# Fitting a minibinder to the loops of a STAS domain

How can a small helical protein grip a surface made largely of loops? On this STAS domain-containing protein from Mycobacteriaceae, the site mixed hydrophobic side chains with exposed backbone and was bordered by charges of both signs. A partner had to cover the nonpolar groups while compensating the polar ones for the water they lost.

Target sequence: MTVSLEAPVLAGSRPRAQQILTQVPVDLSGTVVRLQCDSLIAGAASFADEIVRTILVDRHARRLDITGVSDQEFAGYLRERARVYNVANRLQVRS

Starting binder, 68 residues: NEEEEEELSGYISKAVLKKLRQKLKKNPGQFERIVRKINRYFARHGNKKERAIVMRVVREVREELEQQ

In silico complex, binder last:
């Protein structure tokens, strides 16, 4: 099962990430979550942290796919948080 | 510090607005492409507060670029 989300133009805070994540089931076991970043211009580390922790750690998604990301700083934040939580093998970032 | 970002309206930090300004000014040739991305996003998402904040920054930068 795949759940798709669109990242906002400004991925600007932890509360903004939490707002977006209200659309997503609290149990993501067996689910691939796709975050479409085609519109994202700039993202904060706290947004990236909340996305990775909630989707991969708290809700147990099988994989988190990041597509269309042009903000390489934000891509780096995502990878760093996945490494910190030991879920890097379940994060896939595609430019 | 990850929790020390000042948030405008609770959803947009000053840091990310500064990054938006920087991206718009740094690449004037990409300005209209970035604006098209912004407009397409807000055509699909009706968050009026977020749009107003973002579009104010866009207009400010456009005016600055036109005066150069």
């Amino acid at each position: 099962m795949t759940v798709s989300l669109e990242a906002p133009v400004l991925a600007g805070s932890r509360p903004r990430a939490q707002q977006i994540l209200t659309q997503v089931p609290v149990d993501l076991s067996g689910t691939v979550v796709r975050l479409q970043c085609d519109s994202l211009i700039a993202g904060a580390a706290s947004f990236a942290d909340e996305i990775v922790r909630t989707i991969l750690v708290d809700r147990h998604a099988r994989r988190l796919d990041i597509t269309g990301v042009s903000d390489q700083e934000f891509a780096g934040y995502l990878r760093e948080r996945a490494r910190v939580y030991n879920v890097a093998n379940r994060l896939q970032v595609r430019s | 510090n990850e929790e020390e970002e000042e948030e405008l309206s609770g959803y947009i930090s000053k840091a990310v607005l500064k990054k938006l300004r920087q991206k718009l000014k740094k690449n004037p040739g990409q300005f209209e492409r970035i604006v098209r991305k912004i407009n397409r996003y807000f055509a699909r998402h009706g968050n009026k507060k977020e749009r107003a904040i973002v579009m104010r920054v866009v207009r400010e930068v456009r005016e600055e670029l036109e005066q150069q």

All structures and binding effects described here were predicted by a model, and none is an experimental finding.

Initially, binder I12, V16, L20 and V54 gathered around target L10, while binder L20, K23, I34 and I38 lay against target I41. Binder K19, K23, R44 and E50 formed salt bridges with target E73, D71, E6 and R16, respectively. Each round introduced mutations into the best design so far, called the reference, and was judged against it.

## The aromatic flank and the acidic edge

In round 1, the I12L+Y41W+N47Y variant, modelled with the target, was seemingly a stronger binder. Binder L12 still touched target L10. W41 retained the tyrosine's packing against target P8 and V9 but lost its contact with S39 and hydrogen bond to R16. Y47, replacing an unengaged asparagine, lay against target R16 and hydrogen-bonded to it and Q19. The aromatics may have divided the nonpolar and polar work, although neither was tested alone. All three mutations entered the reference.

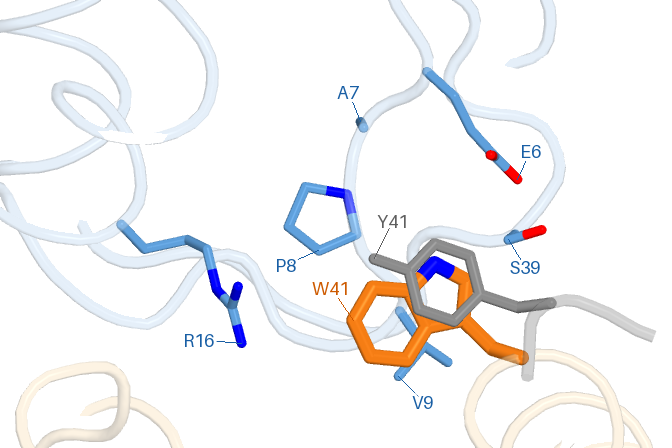
Y41W near target P8, V9, R16 and S39, with the old side chain gray, the new one orange and target residues blue. In every panel, a dashed line is a polar contact in that particular model; the text follows the consensus of the predictions, so the two can differ.

As for K19E+I34L in round 2, the binder was predicted to bind worse. Binder K19 had paired with target E73 and contacted Y77; glutamate instead touched target A42 and brought negative charge near D71 and E73. Since L34 preserved the contact with target I41, repulsion was the likelier cause.

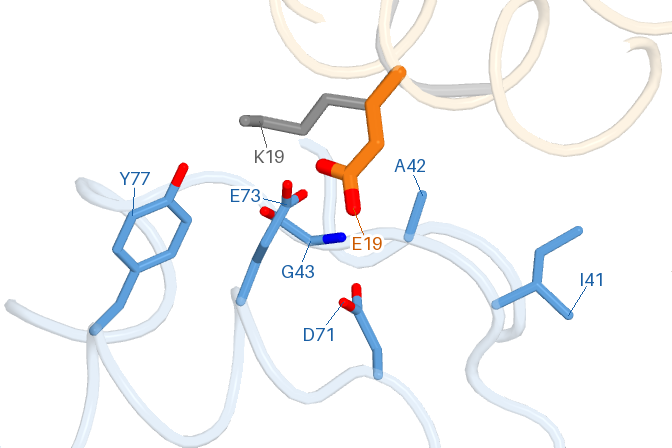
K19E beside target A42, D71, E73 and Y77.

## The hydrophobic center

In silico, the affinity of L17A+L20V declined sharply in round 3. Binder position 17 had no lasting target contact in either form, but shortening L20 left only a glancing touch on target L10 and A42. Poorer coverage of L10 was a plausible cost, though L17A might also have disturbed the binder's own packing.

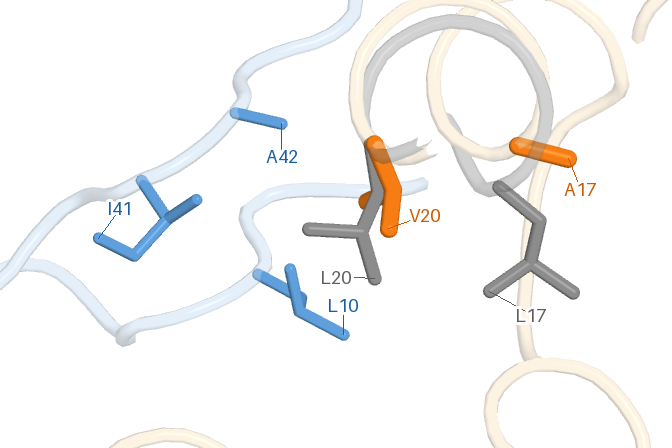
L17A+L20V with target L10, I41 and A42.

The E7R+I34M+F42S variant of round 4 appeared weaker in the modelled complex. Binder position 7 remained unengaged, M34 met target I41 as isoleucine had, and S42 lost the phenylalanine's faint contact with target V9. These small differences did not clearly explain the decline.

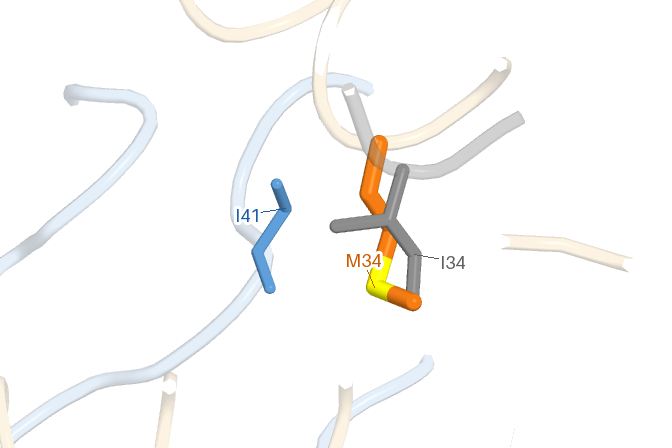
I34M beside target I41.

## Around target R16 and the neighboring loop

With Y11M+Y47N+E50Y, round 5 ended in much worse predicted binding. Binder M11 still touched target R16 and Q19, but lost the packing on P15 and the backbone hydrogen bond to target S13. N47 gave up the tyrosine's bonds to target R16 and Q19, and Y50 abolished the salt bridge to R16. Stripping several partners from that arginine probably contributed.

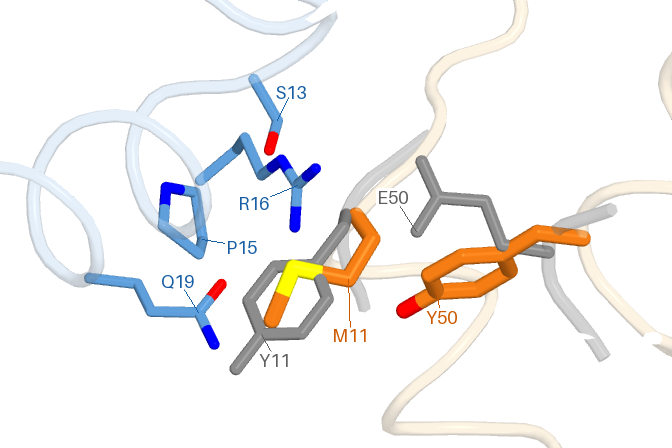
Y11M+E50Y with target S13, P15, R16 and Q19.

In round 6, the computed affinity of L12I+S13T+W41Y fell far below that of the reference. Binder I12 lost contact with target L10, whereas T13 kept the hydrogen bond to target G12 and added packing against target S13. Y41 stayed on target P8 and V9 and regained its bond to R16. The result suggested that L12, W41 or both had mattered in round 1.

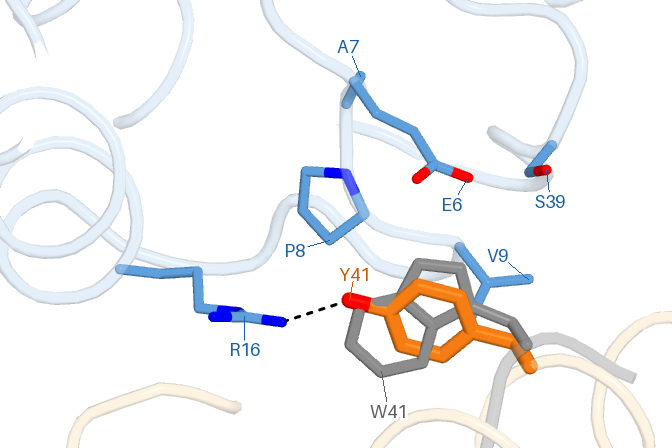
W41Y near target P8, V9 and R16.

Modelled in round 7, L20Y+E50Y seemed a far weaker binder. It could not be placed reliably on the target, so its new contacts were unknown. Tyrosine may have been too bulky where binder L20 had met target L10, and replacing E50 again removed the charge that had paired with target R16.

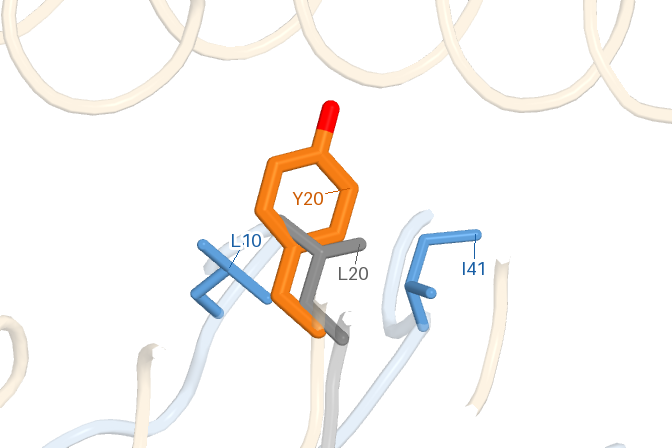
L20Y near target L10 and I41, with the variant superimposed on the reference pose.

As for E7D+S13Y+I34F in round 8, predicted binding ended up worse. Binder position 7 stayed out of contact, and F34 maintained packing against target I41. Y13 lay against target S13 but lost the serine's hydrogen bond to the target G12 backbone. A short hydroxyl side chain probably suited that close approach better.

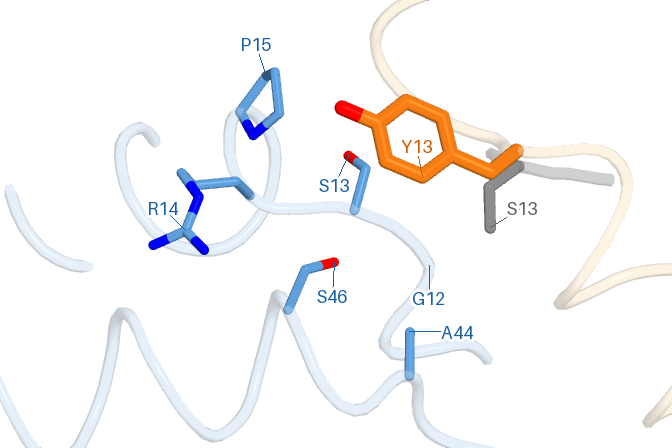
S13Y among target G12, S13, P15 and A44.

In silico, Y11G+K19S improved on the reference's affinity in round 9. Glycine surrendered the tyrosine's contacts with target S13, P15, R16 and Q19, but formed a backbone-to-backbone hydrogen bond with target G12. Binder S19 merely grazed target A42 and E73, losing the salt bridge and the Y77 contacts, and binder Y47 lost its hydrogen bond to target R16. Glycine's conformational freedom may have allowed a loop fit that outweighed these losses. Both mutations were carried forward.

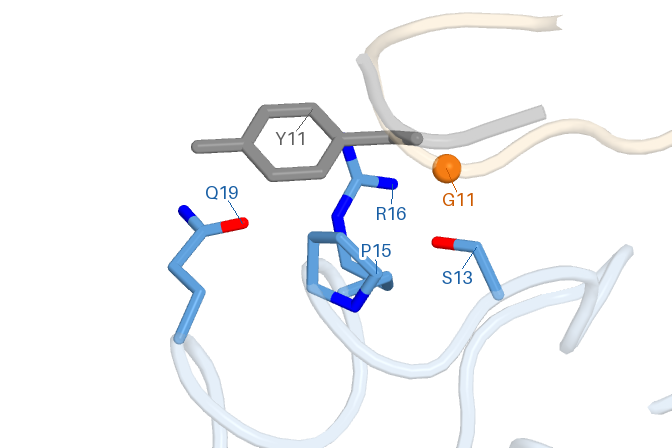
Y11G with target S13, P15, R16 and Q19.

## Where the first helix met the target loops

In round 10, the modelled L12I+V16A+R44Q variant appeared much weaker. Binder I12 still reached target L10, while A16 kept target L10 and G12 but lost A42 and G43. Q44 gave up the salt bridge with target E6. Backbone bonds from binder G10 and G11 also disappeared, although binder E6 gained contacts. Valine may have been needed to span the two target loops.

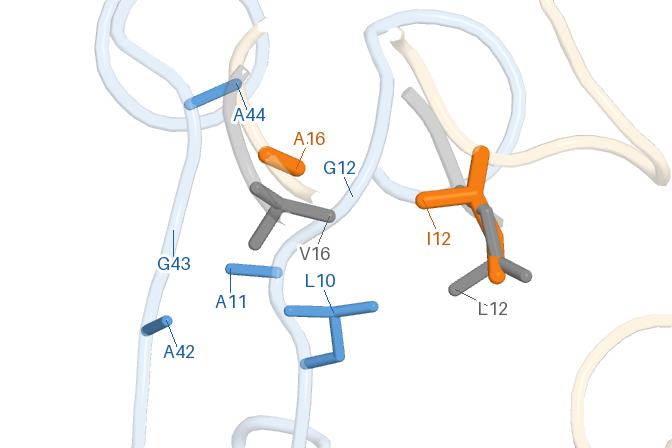
L12I+V16A with target L10, G12, A42 and G43.

With E2P+L20V+K23M in round 11, the binder was expected to bind far worse, and no dependable arrangement of the complex emerged. In the reference, binder E2 had touched target S46 near the like-charged D49, L20 had covered target L10, and K23 had combined packing with a salt bridge to target D71. Shortening L20 and neutralizing K23 were plausible causes that could not be separated from the proline.

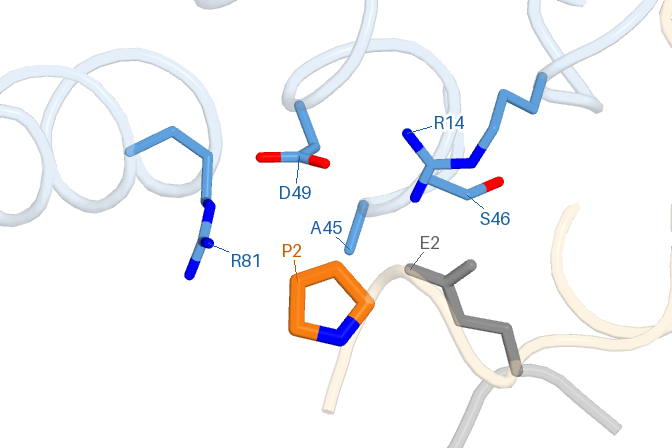
E2P near target A45, S46 and D49, with the variant overlaid on the reference pose.

The computed affinity of V16I+K37N+R44Y dropped steeply in round 12. Binder I16 added target A11 and A44 to the valine's contacts. However, N37 lost the lysine's hydrogen bond to the target D38 backbone and its packing on I41, while Y44 lost the salt bridge to target E6. Either these losses dominated or the larger isoleucine crowded the loops, or perhaps both.

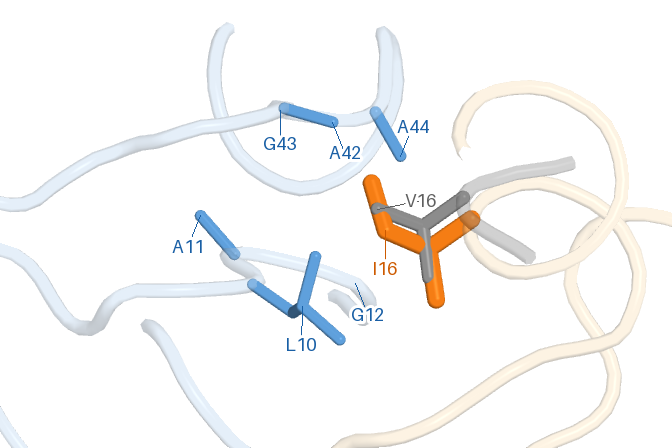
V16I among target L10, A11, G12, A42, G43 and A44.

## The binder's N-terminal loop and the polar rim

The G10P+S13T+Y47R variant of round 13 seemed weaker when modelled with the target. Binder P10 preserved the backbone bond to target S13, and T13 added a backbone bond to target G12, but binder G11 lost its own. R47 exchanged the tyrosine's contacts with target R16 and Q19 for a positive charge beside R16. Repulsion or an altered loop shape could have accounted for the decline.

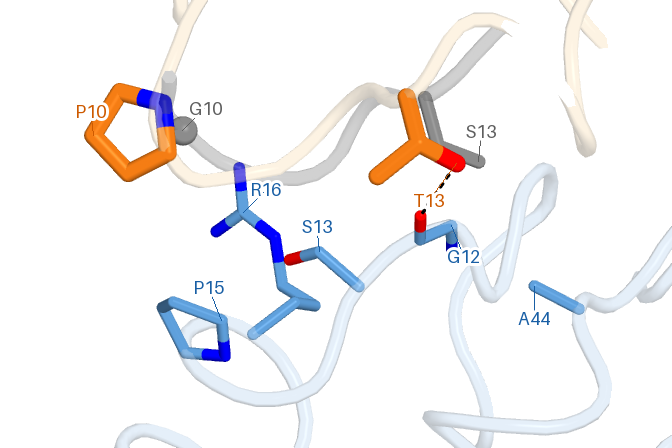
G10P+S13T with target G12, S13, P15 and R16.

As for N1D+K37R+H45N in round 14, predicted binding was about as good as before, and the reference was retained. Binder positions 1 and 45 had no persistent target contacts before or after. R37 stayed against target I41 and moved its hydrogen bond from the backbone of D38 to that of L40, apparently a workable substitute. Binder L20 lost its contact with target L10 without an evident net penalty.

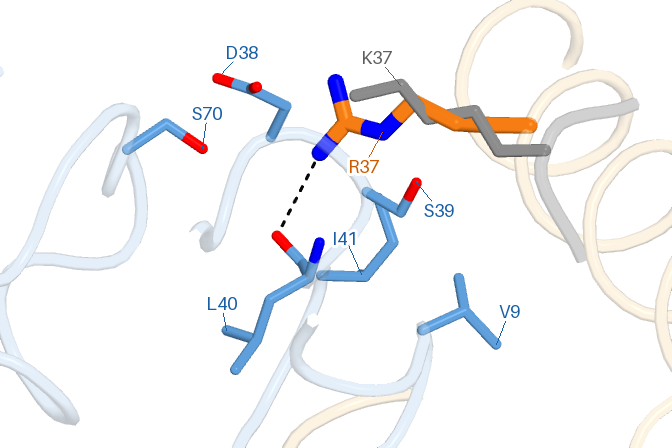
K37R near target D38, S39, L40 and I41.

In silico, the affinity of E7P+S13T+Q22R rose above the reference in round 15. Two previously unengaged binder positions found partners: P7 rested on target P15, and R22 paired with target E73. T13 kept the serine's bond to target G12 and added packing against target G12 and S13. Elsewhere, binder E5 engaged target A45 and S46, and binder K23 also reached target E73. Proline may have ordered the loop while arginine complemented the acidic edge. This variant became the reference.

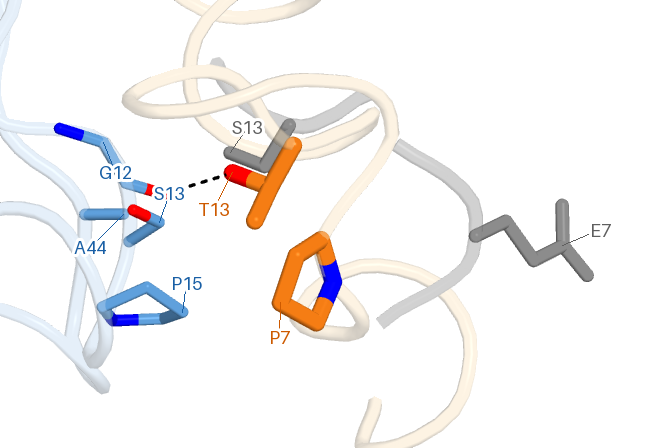
E7P+S13T with target G12, S13, P15 and A44.

In round 16, the modelled E5P+K37R variant was seemingly a weaker binder. P5 lost the glutamate's packing and hydrogen bonds with target A45 and S46. R37 kept target S39 and I41 and added V9, but lost the bond to D38. Because K37R had appeared tolerable in round 14, E5P was the likelier cause.

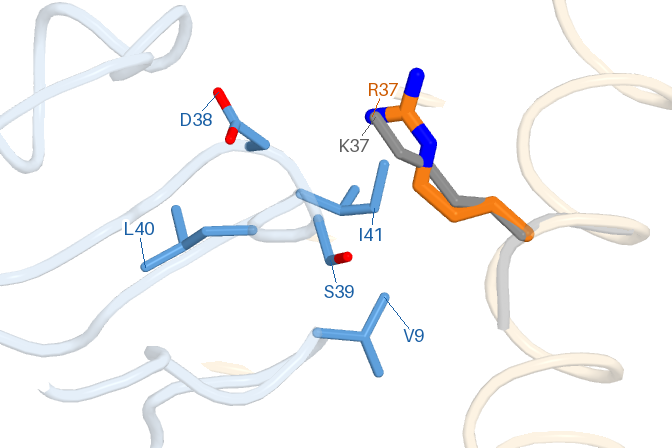
K37R beside target V9, D38, S39 and I41.

## The whole interface

The best design was that of round 15, carrying E7P+Y11G+I12L+S13T+K19S+Q22R+Y41W+N47Y. It was predicted to bind far better than the starting design, with a confidently modelled interface.

Final sequence: NEEEEEPLSGGLTKAVLKSLRRKLKKNPGQFERIVRKINRWFARHGYKKERAIVMRVVREVREELEQQ

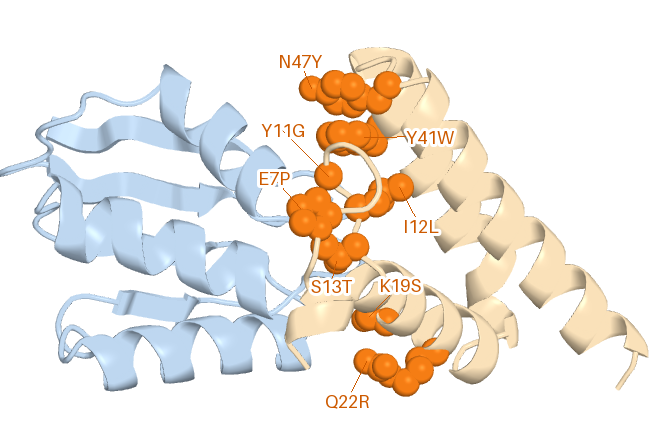
The final complex, with the target pale blue, the binder pale orange and side chains that differ from the start shown as orange spheres.

The predictions favored a closely fitted aliphatic center: binder L12, V16, L20 and V54 around target L10, I34 against target I41, and I38 against target V9. Every variant that resized position 16 or 20, or replaced I34, fared worse, though always with other mutations present. Along the target's exposed backbone, the preferred binder loop had glycines at 10 and 11 and a small hydroxyl side chain at 13, with P7 against target P15 and E5 bonding to target A45 and S46.

At the rim, the models favored binder W41 over target P8 and V9, Y47 and acidic E50 beside target R16, a long basic residue at 37 near target D38 and I41, and basic R22 and K23 facing the target's D71 and E73 patch. They argued against placing like charges near target R16 or that acidic patch, putting a bulky ring at binder position 13 or 20, and disturbing the fit around target L10.